Researcher: The target is a thioredoxin domain-containing protein from the Terrabacteria group: MTEYPKKDFTTGRSIVLLYGGYQNNCNITLSMLYDIEKRHSNINFIKVNTSKYYKVKEKYQIHILPTILYFRDGNLIDKLKGPFNYHQIEQMIQRS

The starting binder is a nanobody: EVQLVESGGGLVQAGGSLRLSCVASGINIGDYGMAWYRQPPGNERDWVATIFGGSTDYADSVKGRFTVSRDNAKNTLYLQMNSLEPEDTATYYCWDVDYLIWGQGTLVTVSS

Predicted structure:
Amino acid sequence: MTEYPKKDFTTGRSIVLLYGGYQNNCNITLSMLYDIEKRHSNINFIKVNTSKYYKVKEKYQIHILPTILYFRDGNLIDKLKGPFNYHQIEQMIQRS
Amino acid sequence: EVQLVESGGGLVQAGGSLRLSCVASGINIGDYGMAWYRQPPGNERDWVATIFGGSTDYADSVKGRFTVSRDNAKNTLYLQMNSLEPEDTATYYCWDVDYLIWGQGTLVTVSS
């Protein structure tokens, strides 16, 4: 996964993990997303540290972390609030 | 409304230098992070550099040759490009990392 802003999410398909805060259970989520990334080479997997880039969280009105946002051509088309599992993420990709 | 306008692109010989400008309106660039990207002809847009607060970061391919800076009084982001190579040929875009806004781009062509 690429750390924002080294990759943007305004073109194509992007899965964007919003993370941050002391109590965030990010390690399990990152492991899951890393495995899913291997099967979806045409999707950009991006992580955003919302402790630093907090305006991104505000823009999409995200109050719970971790949260996954799914973008197509810069438009937010779905989101999953944590905790989540492998199946939920794969279904989000397939439905969109 | 927030606008970003790039300028300073053009044709330059390999080994030359060029400075790009990105003038912002509707925001204070000193309050947020700003980045430069580039899109080589027929390729995807690649990250070049970020400035956030007092910190800067660079893609490995431009480290030591490019310098990102900003002038808060002029509300302008700069990219100083030195020792230019033909591989630096691209359309260069500024990006507001918080507002998620692109400029229109400025073309840089480096001839060998």

Where do they meet?

Modeller: On the target's Y4 to T10 loop, the loop residues K52 and Y53, and a helix carrying K55, V56, K59 and Y60. Binder CDRs and framework both take part, and numbering is sequential along each chain. All structures and binding effects here are computed, not measured, and may be mistaken.

Researcher: The first trial is Y32T/F52I/Y99N/L100Q. What do the original residues touch?

Modeller: Binder Y32 rests on target K55, F52 on K52 and Y53, and L100 on F9, K59 and Y60, while Y99 grazes K59. The variant is predicted to bind better and becomes the incumbent. T32 loses steady contact and I52 keeps only Y53. Q100 keeps F9 and hydrogen-bonds to Y4, K59 and Y60, while binder N99 and D31 gain backbone hydrogen bonds to K59 and K55, respectively. These polar contacts may help, though no single mutation can be credited.

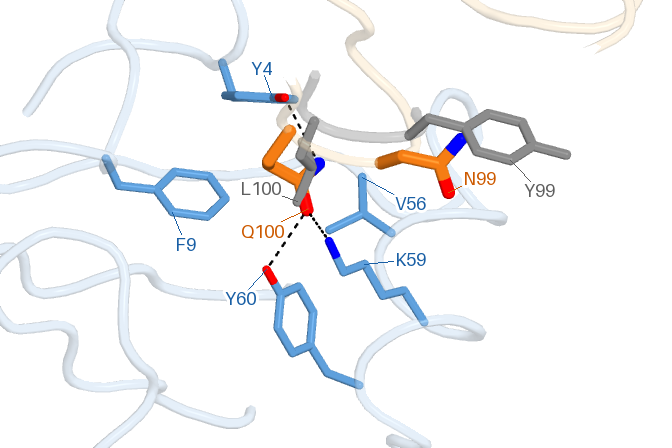
L100Q and Y99N near target Y4, F9, K59 and Y60, with old side chains gray, new ones orange and target residues blue. Dashes in these pictures mark polar contacts in a single prediction; some don't hold up in repeat predictions, and the text doesn't count them.

Researcher: What about V97G in CDR3?

Modeller: V97 nestles against target Y4, P5 and Y53, with a backbone hydrogen bond to Y4. Glycine brings a large predicted loss and no reliable binding pose. It probably empties a hydrophobic contact and loosens the loop.

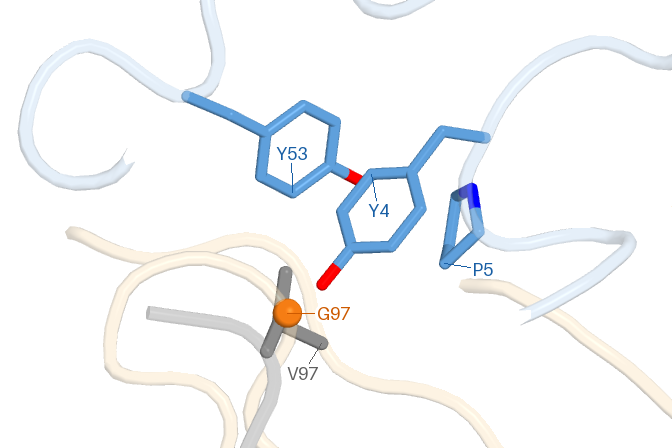
V97G beside target Y4, P5 and Y53.

Researcher: And T50I/N99S?

Modeller: T50, in CDR2, lies on target P5, and N99 has its backbone bond to K59. The pair is expected to reduce affinity sharply. The placement becomes uncertain, and either mutation could be responsible.

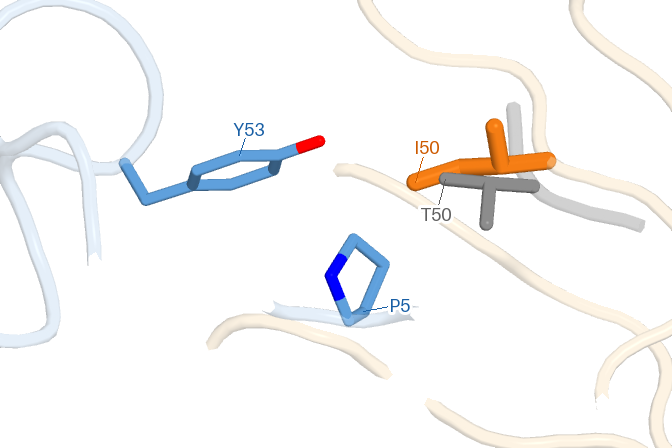
T50I beside target P5 and Y53.

Researcher: What does D98S do?

Modeller: D98, in CDR3, leans on target K55. Serine is predicted to bind far worse, with no dependable pose. A negative charge near that lysine may matter even without a salt bridge.

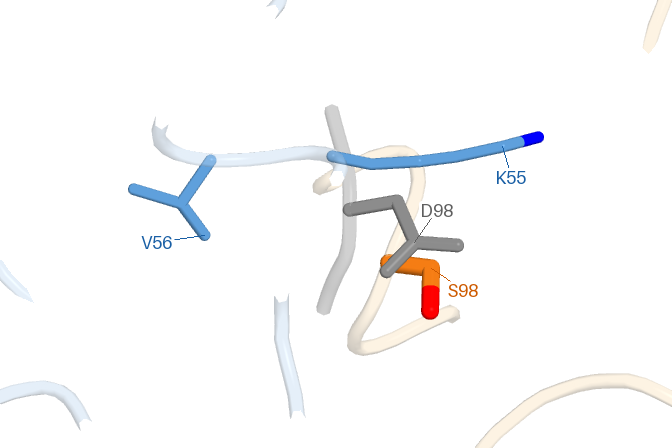
D98S beside target K55 and V56.

Researcher: How about D31E/V97S/D98L/N99A?

Modeller: D31, in CDR1, and D98 meet target K55, V97 meets Y4, P5 and Y53, and N99 meets K59. The predicted loss is large and the pose unresolved. Losing both the valine and the charge at 98 is a plausible cause.

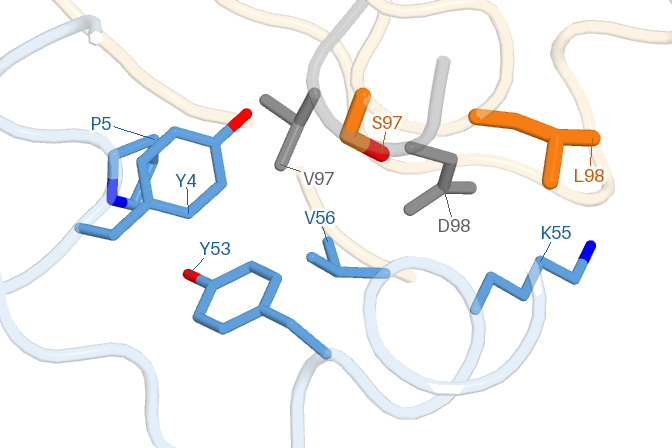
V97S and D98L overlaid on the incumbent's pose, near target Y4, P5, Y53 and K55.

Researcher: And V97L/N99D?

Modeller: These replace the residues facing target Y4, P5 and Y53, and K59. The variant is predicted to bind much worse and finds no convincing pose. Leucine may fit poorly despite being hydrophobic, but the aspartate could also be at fault.

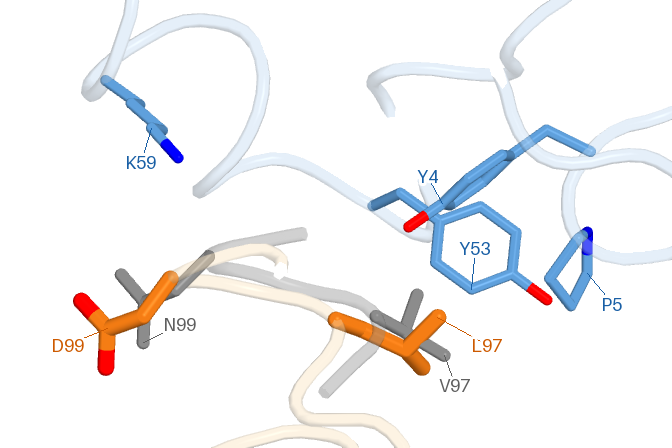
V97L and N99D near target Y4, P5, Y53 and K59.

Researcher: What happens with I52D in CDR2?

Modeller: I52 sits against target Y53. Aspartate is expected to reduce affinity greatly. It forms a salt bridge with K52, and binder Q100 picks up V56, but the Y53 contact goes, as do binder D31's bond to K55, T50's contact with P5 and W95's with D8. One exposed ion pair apparently cannot repay those losses.

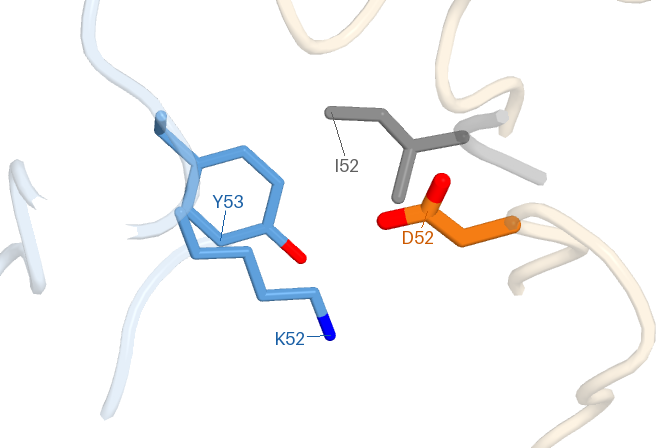
I52D beside target K52 and Y53.

Researcher: Take T50Q/D57Y/D96G/D98T.

Modeller: T50 touches target P5, D57 forms a salt bridge with K6, D96 brushes Y4, and D98 touches K55. A large predicted loss follows, without a trustworthy pose. Removing three acids opposite a lysine-rich surface may contribute.

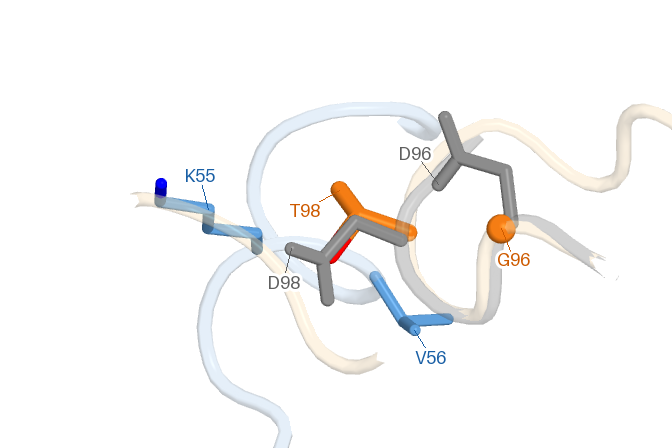
D98T and D96G overlaid on the incumbent's pose, near target K55 and V56.

Researcher: What of D96K/Q100N?

Modeller: D96 only skims target Y4, whereas Q100 bonds to Y4, K59 and Y60 and rests on F9. The pair is predicted to bind far worse, with no settled pose. Asparagine may fall short of those partners, or the added positive charge may be repelled.

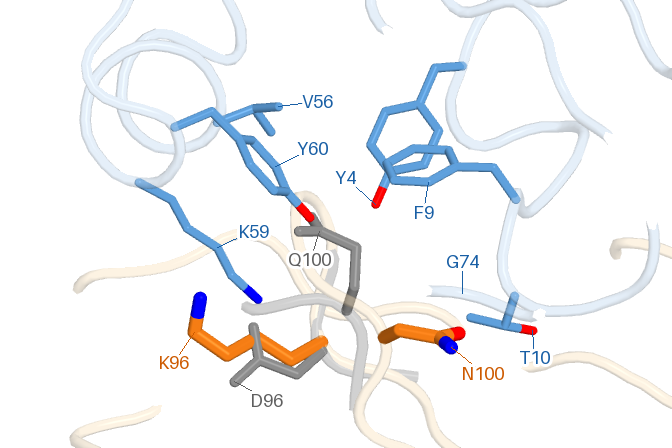
Q100N and D96K overlaid on the incumbent's pose, near target Y4, F9, K59 and Y60.

Researcher: And T50I/I52V/V97G/D98T?

Modeller: Together these residues cover target Y4, P5, Y53 and K55. Predicted affinity falls steeply, and no clear pose emerges. V97G does that alone, so this says little about the others.

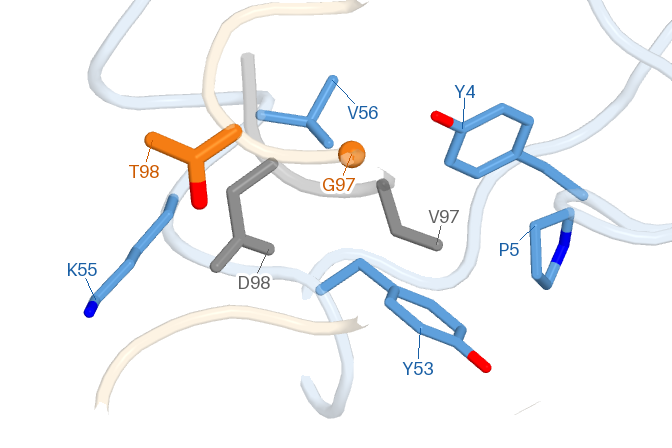
V97G and D98T overlaid on the incumbent's pose, near target Y4, P5, Y53 and K55.

Researcher: How does T50I/D98E fare?

Modeller: T50 contacts target P5, and D98 contacts K55. The result is a large predicted loss with an uncertain pose. Glutamate keeps the charge, so its extra length or the bulkier isoleucine may be the problem.

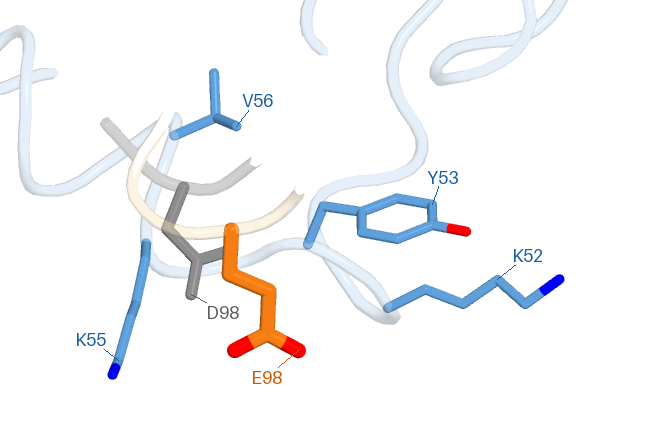
D98E near target K52, Y53, K55 and V56.

Researcher: What about W95F/D96S in CDR3?

Modeller: W95 hydrogen-bonds to target Y4 and lies against Y4, D8 and T10, while D96 hardly reaches Y4. The pair is expected to enhance affinity and is carried forward. F95 keeps only T10, and S96 has no steady partner. Binder I52 gains K52, while Y37 loses its bond to the D8 backbone. These contacts do not readily explain the gain.

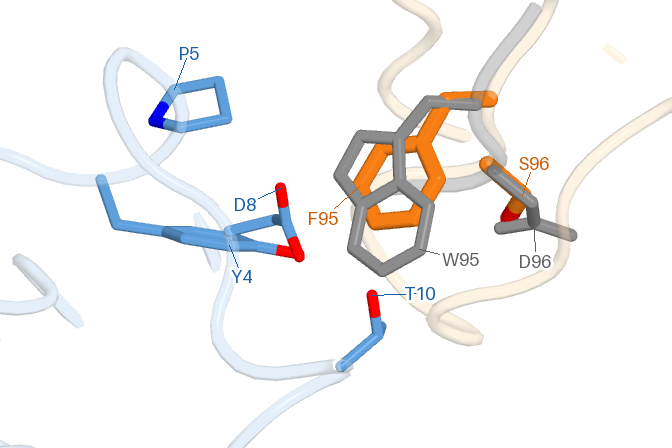
W95F and D96S near target Y4, P5, D8 and T10.

Researcher: And T50I/I52L/S55G/N99Q?

Modeller: T50 meets target P5, I52 meets K52 and Y53, binder S55 grazes K52, and N99 bonds to K59. This variant is predicted to bind much worse and cannot be placed reliably. T50I recurs in such losses, but never alone.

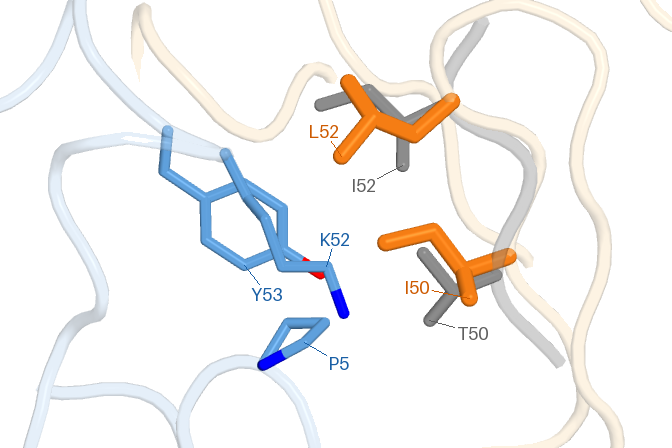
I52L and T50I near target P5, K52 and Y53.

Researcher: What does F95W do?

Modeller: F95 rests on target T10. Restoring tryptophan gives a large predicted loss and no firm pose. Phenylalanine is thus favored alongside S96, although tryptophan is tolerated alongside D96, so the two positions may be coupled.

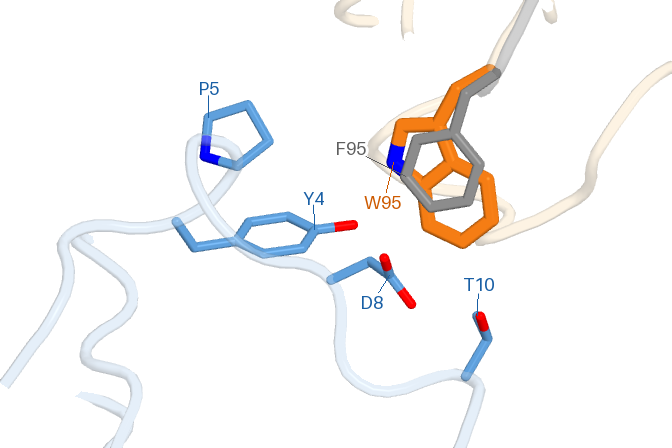
F95W overlaid on the incumbent's pose, near target Y4, P5, D8 and T10.

Researcher: How about G33A in CDR1?

Modeller: G33 has no lasting target contact. Alanine yields a predicted gain and joins the incumbent. Its methyl group reaches target Y53, probably filling a small gap beside the ring, and it may also stiffen the backbone.

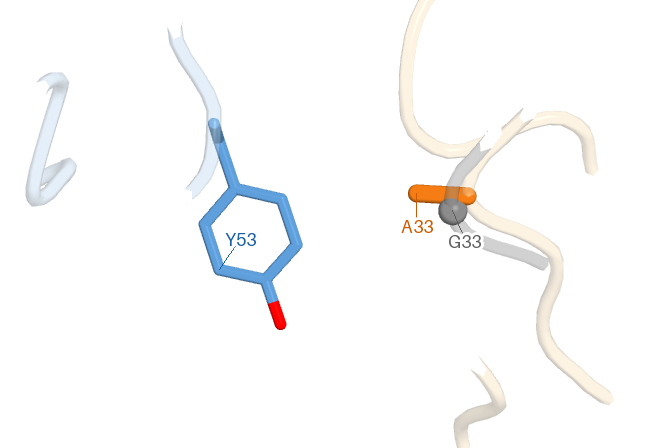
G33A beside target Y53.

Researcher: And G53D/S96D?

Modeller: Neither binder residue, in CDR2 and CDR3 respectively, touches the target steadily. The pair is predicted to bind better and is kept. The aspartates make no steady contacts either, so longer-range attraction to the lysines or altered loop shape are only possibilities.

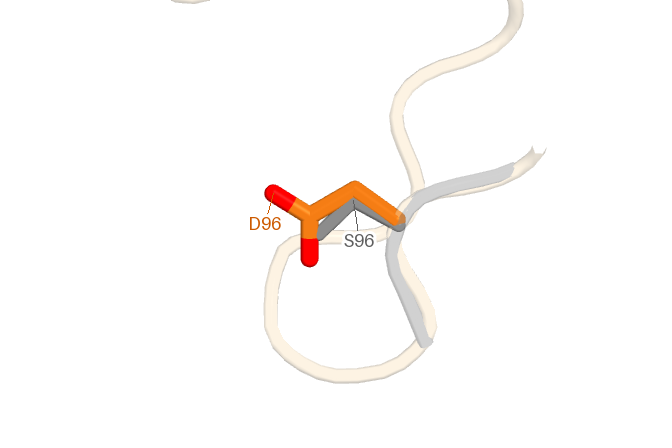
S96D, with no target residue close enough to draw.

Researcher: What happens with D31N/A33N?

Modeller: D31 has its backbone bond to target K55, and A33 touches Y53. These mutations are expected to reduce affinity substantially. Both contacts persist and binder D98 gains a salt bridge with K55, though Y37 slips off D8. The contacts explain little, but the lost charge or a larger polar group against Y53 may be costly.

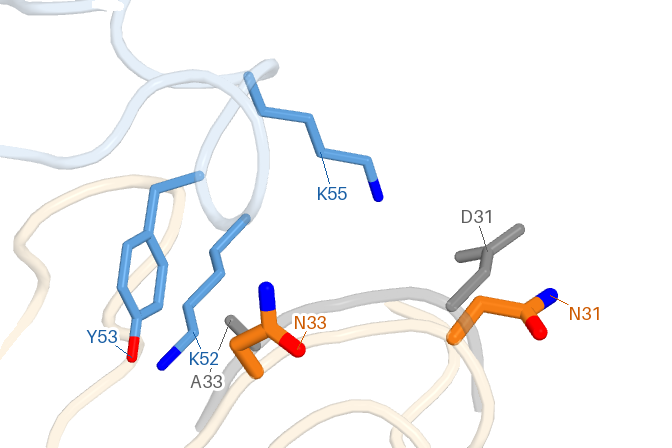
A33N and D31N near target K52, Y53 and K55.

Researcher: And I52F/Q100L?

Modeller: I52 lies on target K52 and Y53, while Q100 now bonds to Y4 and Y60 and touches F9 and T10. Restoring the starting residues brings a predicted loss. F52 keeps only K52, L100 touches F9, T10 and K59 without hydrogen bonds, and binder N99 loses its bond to K59. Either the missing bonds or the lost Y53 contact could account for it.

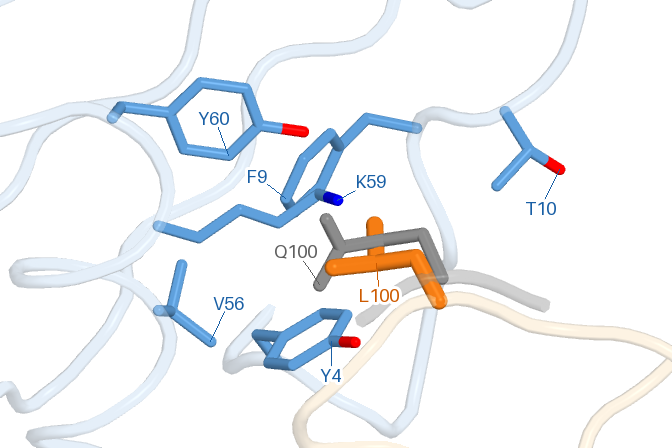
Q100L near target Y4, F9, T10, K59 and Y60.

Researcher: What about D57G?

Modeller: D57, in CDR2, pairs with target K6. Glycine is predicted to bind far worse, leaving no credible pose. The salt bridge probably anchors the binder, though added flexibility could also hurt.

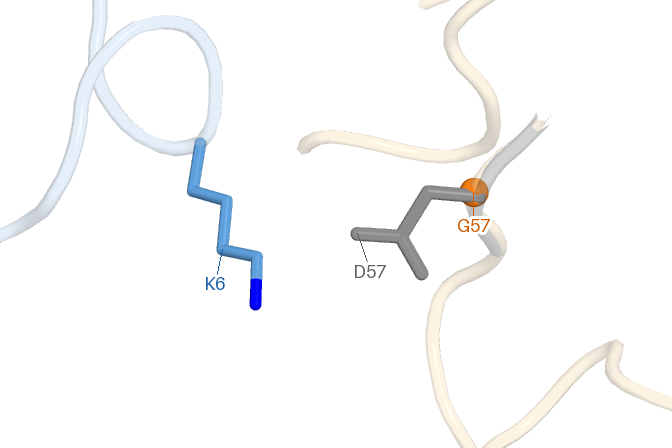
D57G overlaid on the incumbent's pose, beside target K6.

Researcher: Which design comes out best overall?

Modeller: The one carrying Y32T/G33A/F52I/G53D/W95F/Y99N/L100Q, with position 96 back at aspartate. It is predicted to bind far better than the start, with a confidently modelled interface: EVQLVESGGGLVQAGGSLRLSCVASGINIGDTAMAWYRQPPGNERDWVATIIDGSTDYADSVKGRFTVSRDNAKNTLYLQMNSLEPEDTATYYCFDVDNQIWGQGTLVTVSS

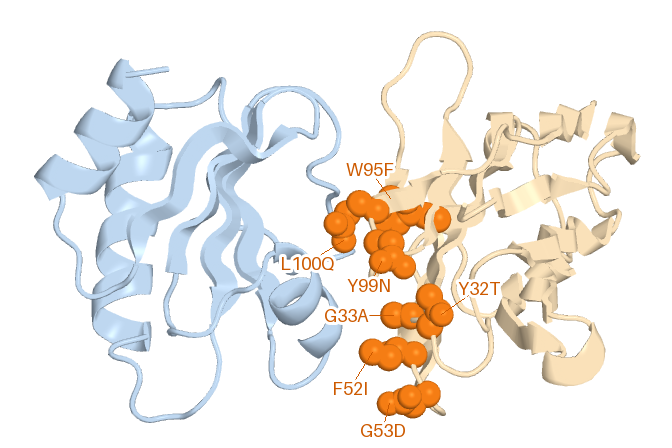
The final complex, with the target pale blue, the binder pale orange and side chains that differ from the start as orange spheres.

Researcher: So what does this target want from a binder?

Modeller: The predictions favor compact hydrophobic side chains around target Y4, P5 and Y53, namely binder V97, I52 and A33, with T50 retained on P5. They favor phenylalanine at 95, at least alongside S96, and a Q100 that can hydrogen-bond to Y4 and Y60. Acids suit the lysines, with binder D57 facing K6 and D98 facing K55, while D31 and N99 supply backbone bonds to K55 and K59. Framework Y37, E44, W47 and W102 hold the target's P5 to T10 stretch, though no trial varies them.

The predictions argue against glycine at 57 or 97, serine at 98, and trading the hydrophobic contact at 52 for a salt bridge. Isoleucine at 50 is suspect, but only from combined mutations.